Client: The target is a DinB-like domain-containing protein from Solitalea, and the sequence may be one domain of it. The binder is a nanobody, numbered sequentially along its chain.
Target: MSQKQQLIKELDAAIKGEPWHGPSLKQILKDISPIDAIKRPIANAHSIAELVLHILAWTEEVSERLEGKSPSDPNRGDWPVLDNTNAENWSRILSELMNAHQILINNIIDFPDGDFDKVVGNDRDAPLGTGISFAEMLHGLAQHHAYHAGQISLLSKFNQ
Starting nanobody: EVQLVESGGGLVQPGGSLRLSCAASGVTFDTYLMGWFRQAPGKGREFVATHSTRTSYTRTNYADSVKGRFTISRDNAGNSVYLQMNSLRAEDTAVYYCLFRVLLIKSLEEKNSYWGQGTQVTVSS
What does the site look like?

Consultant: It is mostly helical and rich in acid. E60, E64, E67, E96 and D110 supply negative charge, N99, N106 and N107 are polar, and I103 and I109 offer greasy patches. Loop residues K69, N75 and R76 lie at one edge, so positive charge is present too. Every verdict on binding here rests on a model's predicted score for the interface, and the structures are modelled as well; nothing is measured.

Client: The starting nanobody is the first template. What does L103V+L108N do, with both positions in CDR3?

Consultant: In the template, L103 packs on the target's Q102 and I103, and L108 packs on I109. The pair is predicted to be harmful, so the template stays. V103 only grazes Q102, I103 and N106, and N108 holds no steady contact. Lost greasy surface is a likely reason, since valine is smaller than leucine and asparagine is polar. The pair doesn't show which mutation costs more.

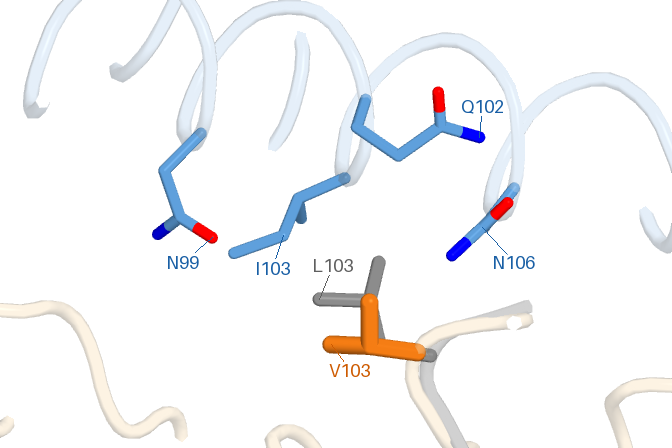
L103V near the target's N99, Q102, I103 and N106, with the old side chain gray, the new one orange and the target blue. Only one of the repeated predictions is pictured each time, with dashes for its possible hydrogen bonds; a bond that most other predictions lack is treated as absent in the text.

Client: And L33Y+Y57I, in CDR1 and CDR2?

Consultant: L33 packs on the target's E67. Y57 packs on E60 and N75 and hydrogen-bonds E64. Predicted affinity decreases sharply, and the template is unchanged. The model gives no trustworthy pose, so new contacts can't be read. Tyrosine may be too bulky at 33, but Y57I could matter as much.

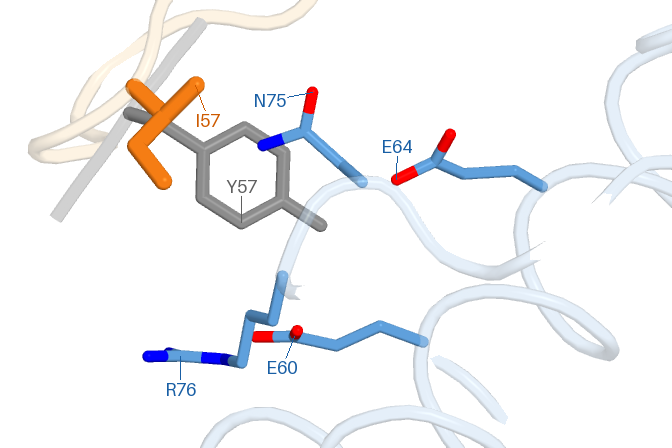
Y57I laid onto the earlier design's pose, near the target's E60, E64, N75 and R76.

Client: What about R101K+E109D in CDR3?

Consultant: R101 hydrogen-bonds the target's N107 and both packs on and salt-bridges D110, while E109 has no steady contact. Here predicted affinity increases, and this variant becomes the template. K101 keeps only the salt bridge, and D109 still touches nothing steadily. Elsewhere, F47 now also packs on K69, and T55 packs on N99 and bonds it through its backbone. In exchange, S52 and R54 lose their polar contacts with E67, and T55 no longer packs on E96. Both mutations conserve charge, but the contacts don't clearly explain the gain.

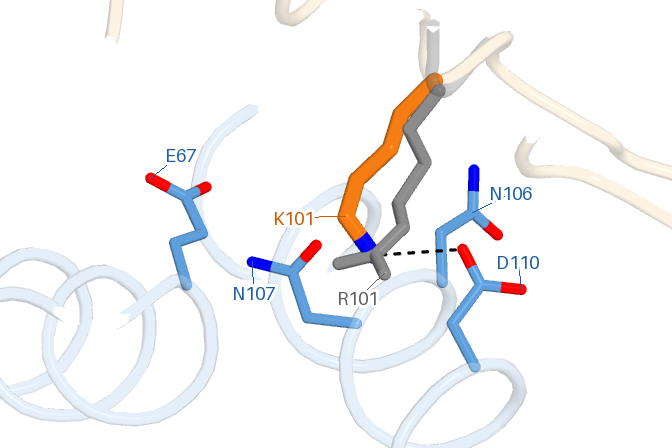
R101K near the target's E67, N106, N107 and D110.

Client: On that new template, how does S56N+Y57R fare in CDR2?

Consultant: S56 now packs on the target's R92 and hydrogen-bonds E96; Y57 hydrogen-bonds E60 and packs on E96. The pair is predicted to be tolerated, with no real change, and the template stays. N56 keeps the contacts of S56. R57 forms a salt bridge with E60 but sits against R76, so attraction and repulsion may roughly cancel. R54 also regains its salt bridge with E67.

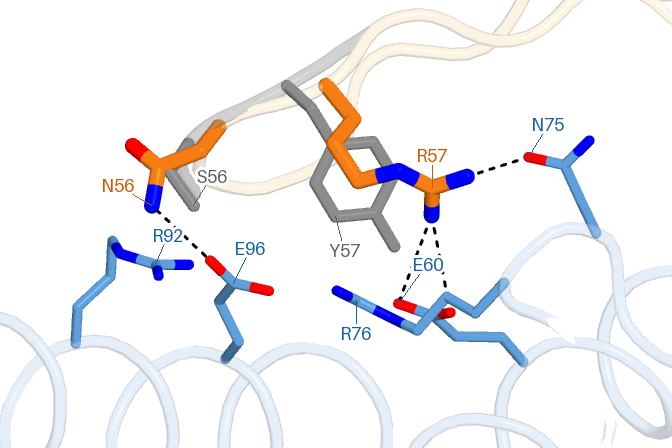
Y57R and S56N near the target's E60, N75, R76, R92 and E96.

Client: Suppose Y57R comes with V102I instead?

Consultant: Y57 has the same contacts with E60 and E96, and V102, in CDR3, only brushes the target's N106. This combination is predicted to be severely damaging, so the template holds. I102 brushes N106 as before. R57 again lies close to R76, this time without a salt bridge to E60, and S56 loses R92 and E96. K101 gains a hydrogen bond to N107. Uncompensated repulsion at R76 is a plausible cause, though V102I may contribute.

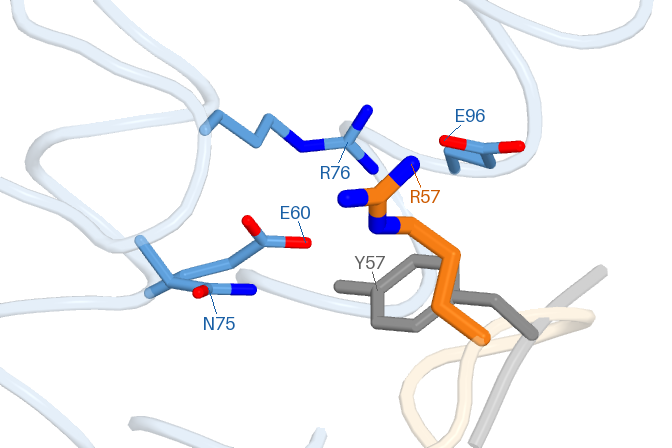
Y57R near the target's E60, N75, R76 and E96.

Client: Does lysine behave differently, as in R54K+Y57K?

Consultant: R54, also in CDR2, packs on the target's I103, and Y57 bonds E60 and packs on E96. Predicted affinity decreases by a wide margin, and the template is kept. No reliable pose emerges. Lysine at 57 would bring positive charge towards R76, which may hurt; the share due to R54K is unknown.

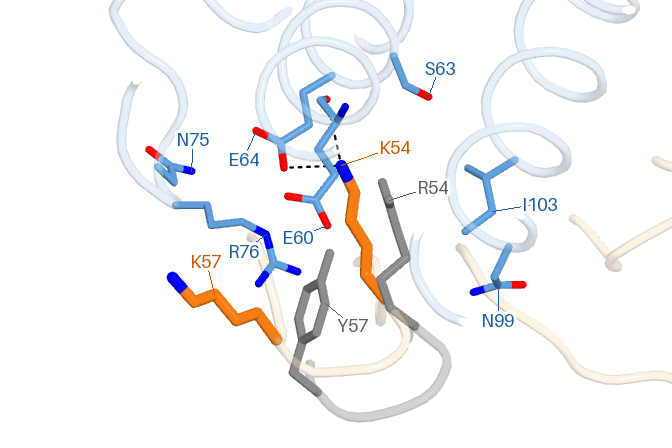
R54K and Y57K near the target's E60, S63, E64, N75, R76, N99 and I103.

Client: Then R54I+S113G, one in CDR2 and one in CDR3?

Consultant: R54 packs on I103, and S113 hydrogen-bonds the target's D110. The pair is predicted to be very harmful; the template doesn't change. I54 packs on N99 and I103, but G113 merely skims D110. T55 loses its backbone bond to N99, Y57 loses its bond to E60, R59 shifts its packing from N75 to E60, and K101 gains a bond to N107. Neither new side chain can hydrogen-bond, a probable handicap on so polar a surface.

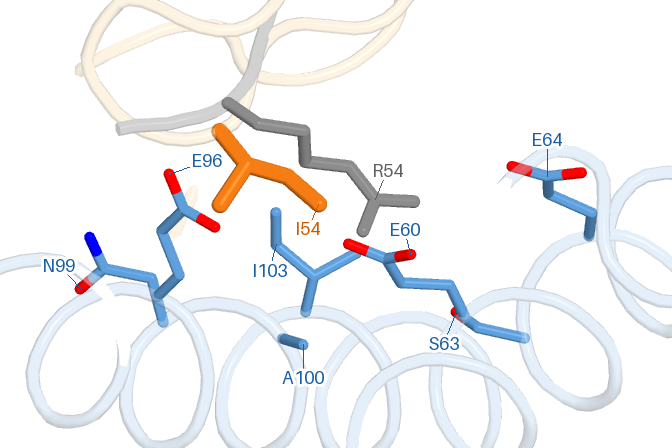
R54I near the target's E60, S63, E64, E96, N99, A100 and I103.

Client: What of Y32L+L108H, in CDR1 and CDR3?

Consultant: Y32 packs on the target's I103, N106 and N107 and hydrogen-bonds N107. L108 packs on Q5 and I109. The result is predicted to be strongly damaging, leaving the template in place. With no dependable pose, the new contacts are unknown. Leucine lacks tyrosine's ring and hydroxyl, and histidine is more polar than leucine; either change could contribute.

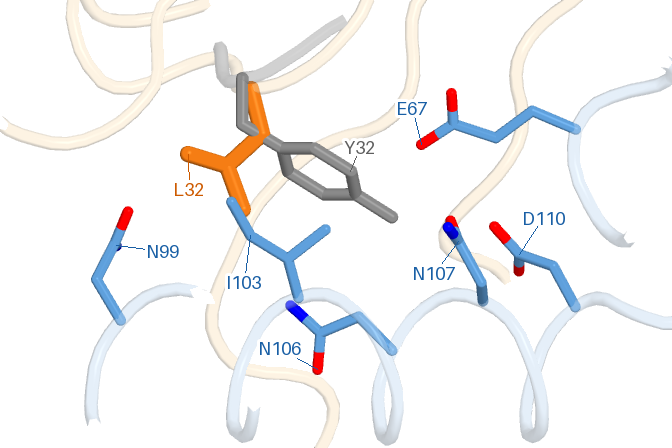
Y32L laid onto the earlier design's pose, near the target's E67, N99, I103, N106, N107 and D110.

Client: Back in CDR2, how about S56K+Y57E?

Consultant: S56 packs on R92 and bonds E96, while Y57 bonds E60 and packs on E96. Predicted affinity decreases greatly, and the template remains. Again the pose can't be trusted. Glutamate at 57 would face the target's own acids, E60 and E96, so repulsion is a reasonable suspicion. S56K isn't tested separately.

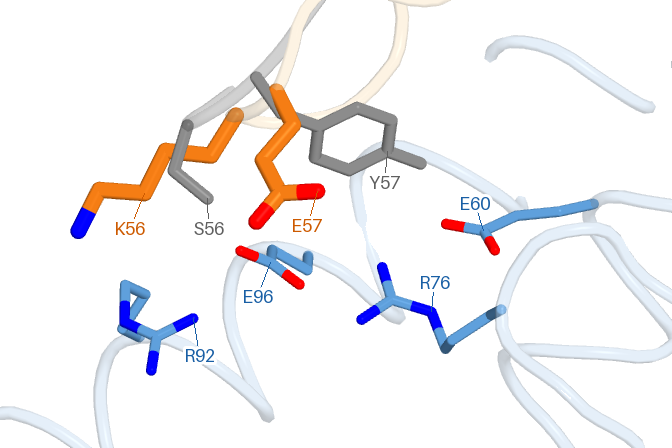
Y57E and S56K laid onto the earlier design's pose, near the target's E60, R76, R92 and E96.

Client: And L33A+S107K?

Consultant: L33 in CDR1 packs on the target's E67; S107 in CDR3 just grazes I109. This variant is predicted to be highly harmful, so the template stands. Its pose is too uncertain to give contacts. Alanine is much smaller than leucine and may leave too little surface against E67, but S107K remains a possible culprit.

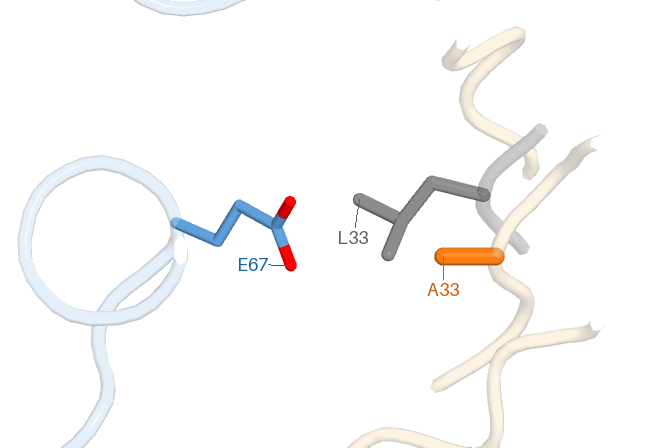
L33A near the target's E67.

Client: What does T53I+S56N do, both in CDR2?

Consultant: T53 only skims the target's I103, and S56 packs on R92 and bonds E96. Together they are predicted to be advantageous, and this variant is the new template. I53 still only skims I103. N56 packs on both R92 and E96 and hydrogen-bonds S95 and E96, and L104 gains a backbone bond to N106. Asparagine's longer polar side chain may help it reach more partners, although T53I can't be excluded as a contributor.

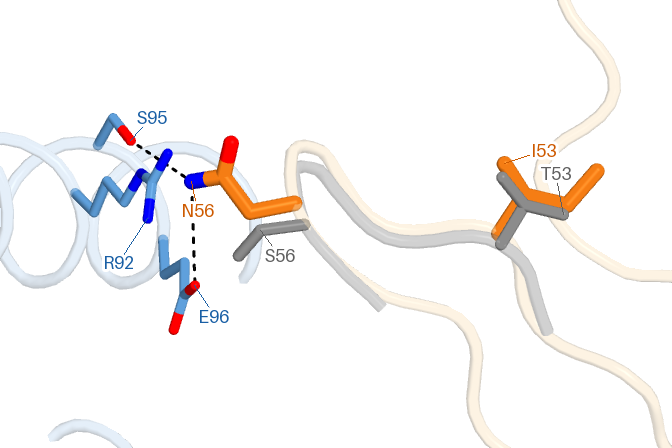
S56N and T53I near the target's R92, S95 and E96.

Client: With that as the template, is R59Y+S113D an option?

Consultant: R59, in CDR2, salt-bridges the target's E60 and E64 and packs on N75, with R76 uncomfortably near. S113 bonds D110. The change is predicted to be harmless but no better, so the template stays. Y59 bonds E60 and packs on E60, E64 and N75. D113 packs on D110 despite the matching charge. S52 gains contacts with E64 and E67, T55 loses its backbone bond to N99 and its packing there, and Y57 swaps E96 for R76. Losing the salt bridges may be offset by relief from R76.

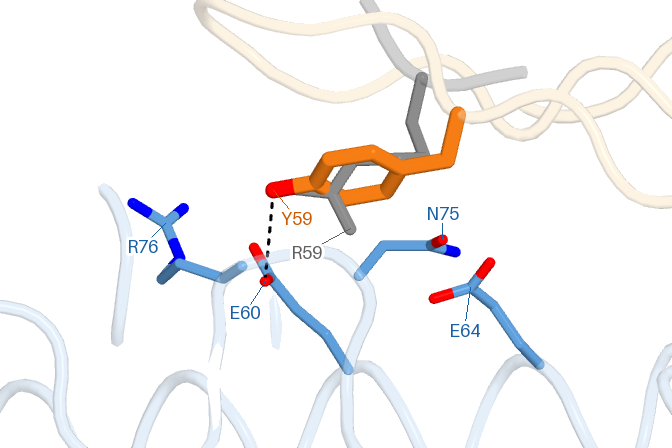
R59Y near the target's E60, E64, N75 and R76.

Client: Next, L104I+N112S in CDR3?

Consultant: L104 bonds the target's N106 through its own backbone, and N112's side chain bonds the backbone of N106. The pair is predicted to be tolerated, with affinity about level; the template is retained. I104 only brushes N106. S112 bonds D110 instead, while S113 loses its bond there. Serine's hydroxyl may partly replace the lost polar contacts.

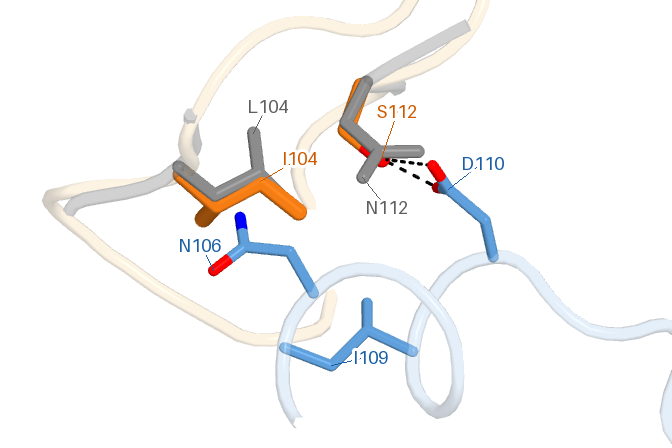
N112S and L104I near the target's N106, I109 and D110.

Client: Is Y32F+Y57P any gentler on the two tyrosines?

Consultant: Y32 packs on I103, N106 and N107 and bonds N107; Y57 bonds E60 and packs on E96. Predicted affinity decreases heavily, and the template is untouched. F32 keeps the packing but not the bond, as it has no hydroxyl, and P57 makes no steady contact. T55 loses its bonds to N99, and R54 trades its packing on I103 for a backbone bond to N99. The lost tyrosine contacts probably matter, in unknown proportion.

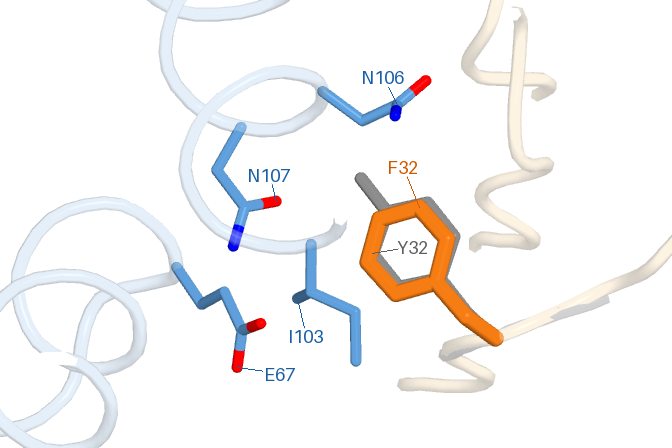
Y32F near the target's E67, I103, N106 and N107.

Client: And K101P+L104F?

Consultant: K101 salt-bridges the target's D110, and L104 makes its backbone bond to N106. The prediction is severely damaging, and the template is kept. No pose is reliable enough to describe. Proline carries no charge to pair with D110, a likely part of the problem, but L104F is not separated from it.

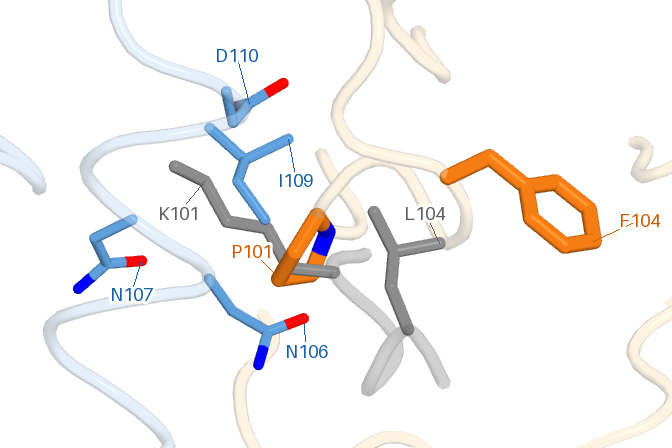
K101P and L104F laid onto the earlier design's pose, near the target's N106, N107, I109 and D110.

Client: How about Y57V+S113T?

Consultant: Y57 bonds E60 and packs on E96, and S113 bonds D110. The variant is predicted to be very harmful, so the template persists. T113 actually gains contact, packing on D110 and bonding it through both side chain and backbone. V57, however, has no steady contact, T55 trades its backbone bond and packing at N99 for packing on E96, and L104 loses its bond to N106. Valine is probably too small to do tyrosine's work.

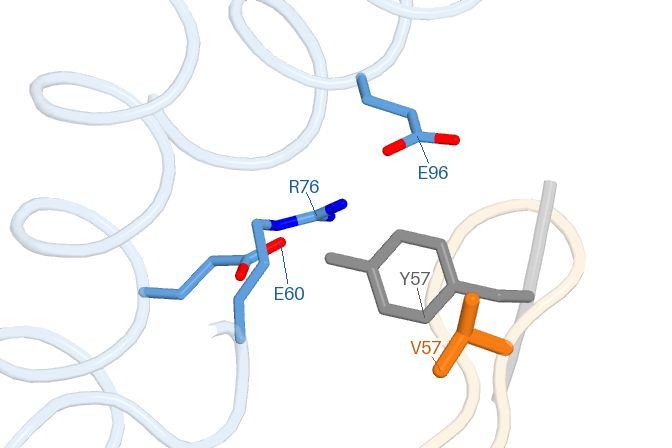
Y57V near the target's E60, R76 and E96.

Client: Finally, N56Y+Y57L?

Consultant: N56 packs on R92 and E96 and bonds S95 and E96; Y57 bonds E60 and packs on E96. Predicted affinity is essentially unchanged, and the template stays. Y56 packs on R92 and E96 without the hydrogen bonds, and L57 only grazes R76 and E96. The aromatic ring gained at 56 may compensate for the one lost at 57.

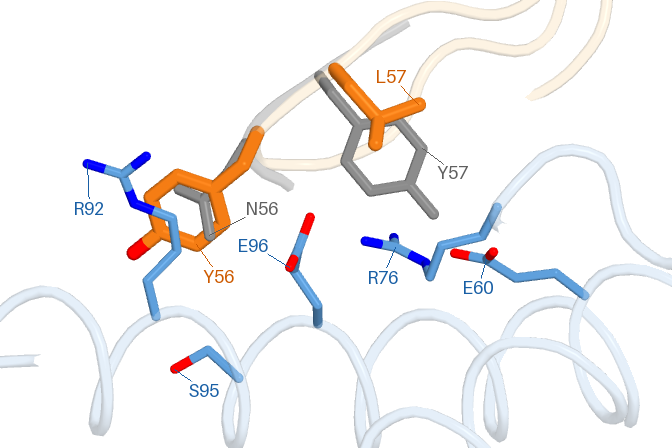
N56Y and Y57L near the target's E60, R76, R92, S95 and E96.

Client: So which design comes out on top?

Consultant: The template carrying T53I+S56N+R101K+E109D, whose predicted affinity is far higher than the starting nanobody's.
Final nanobody: EVQLVESGGGLVQPGGSLRLSCAASGVTFDTYLMGWFRQAPGKGREFVATHSIRTNYTRTNYADSVKGRFTISRDNAGNSVYLQMNSLRAEDTAVYYCLFKVLLIKSLDEKNSYWGQGTQVTVSS

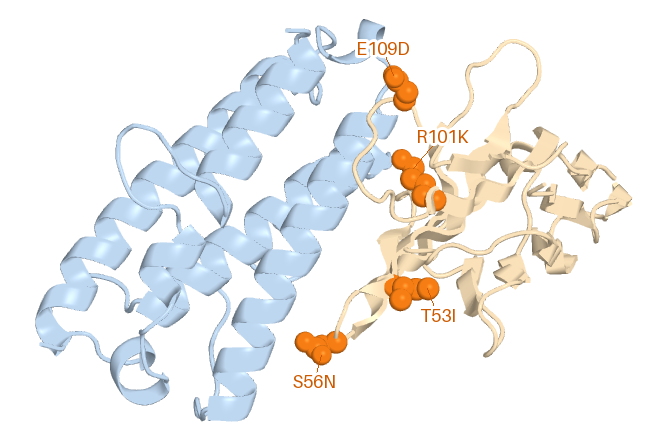
The whole final complex, with the target pale blue, the binder pale orange and the side chains that differ from the start shown as orange spheres.

Client: What does this target want from a binder?

Consultant: The predictions favor polar and aromatic side chains across the acidic helices, with greasy ones at a few points. At 57, tyrosine is the safest choice: I, K, E, P and V all appear in damaging pairs, while R and L are tolerated only alongside a changed residue 56. At 56, asparagine suits S95 and E96. At 32, tyrosine serves I103 and N107, and both L and F occur in harmful pairs. Leucine is favored at 33, 103 and 108, and R54 is best left alone, though no paired test proves any of these alone.

Position 101 wants a positive charge for D110. Position 59 accepts arginine or tyrosine near E60 and E64. At 113, serine is the safe choice; aspartate is tolerated in its one pair, while glycine and threonine appear only in damaging ones. Avoid negative charge facing E60 and E96, unpaired positive charge beside R76, and shrinking the greasy contacts. Since the mutations come in pairs, treat each lesson as a lead to test singly.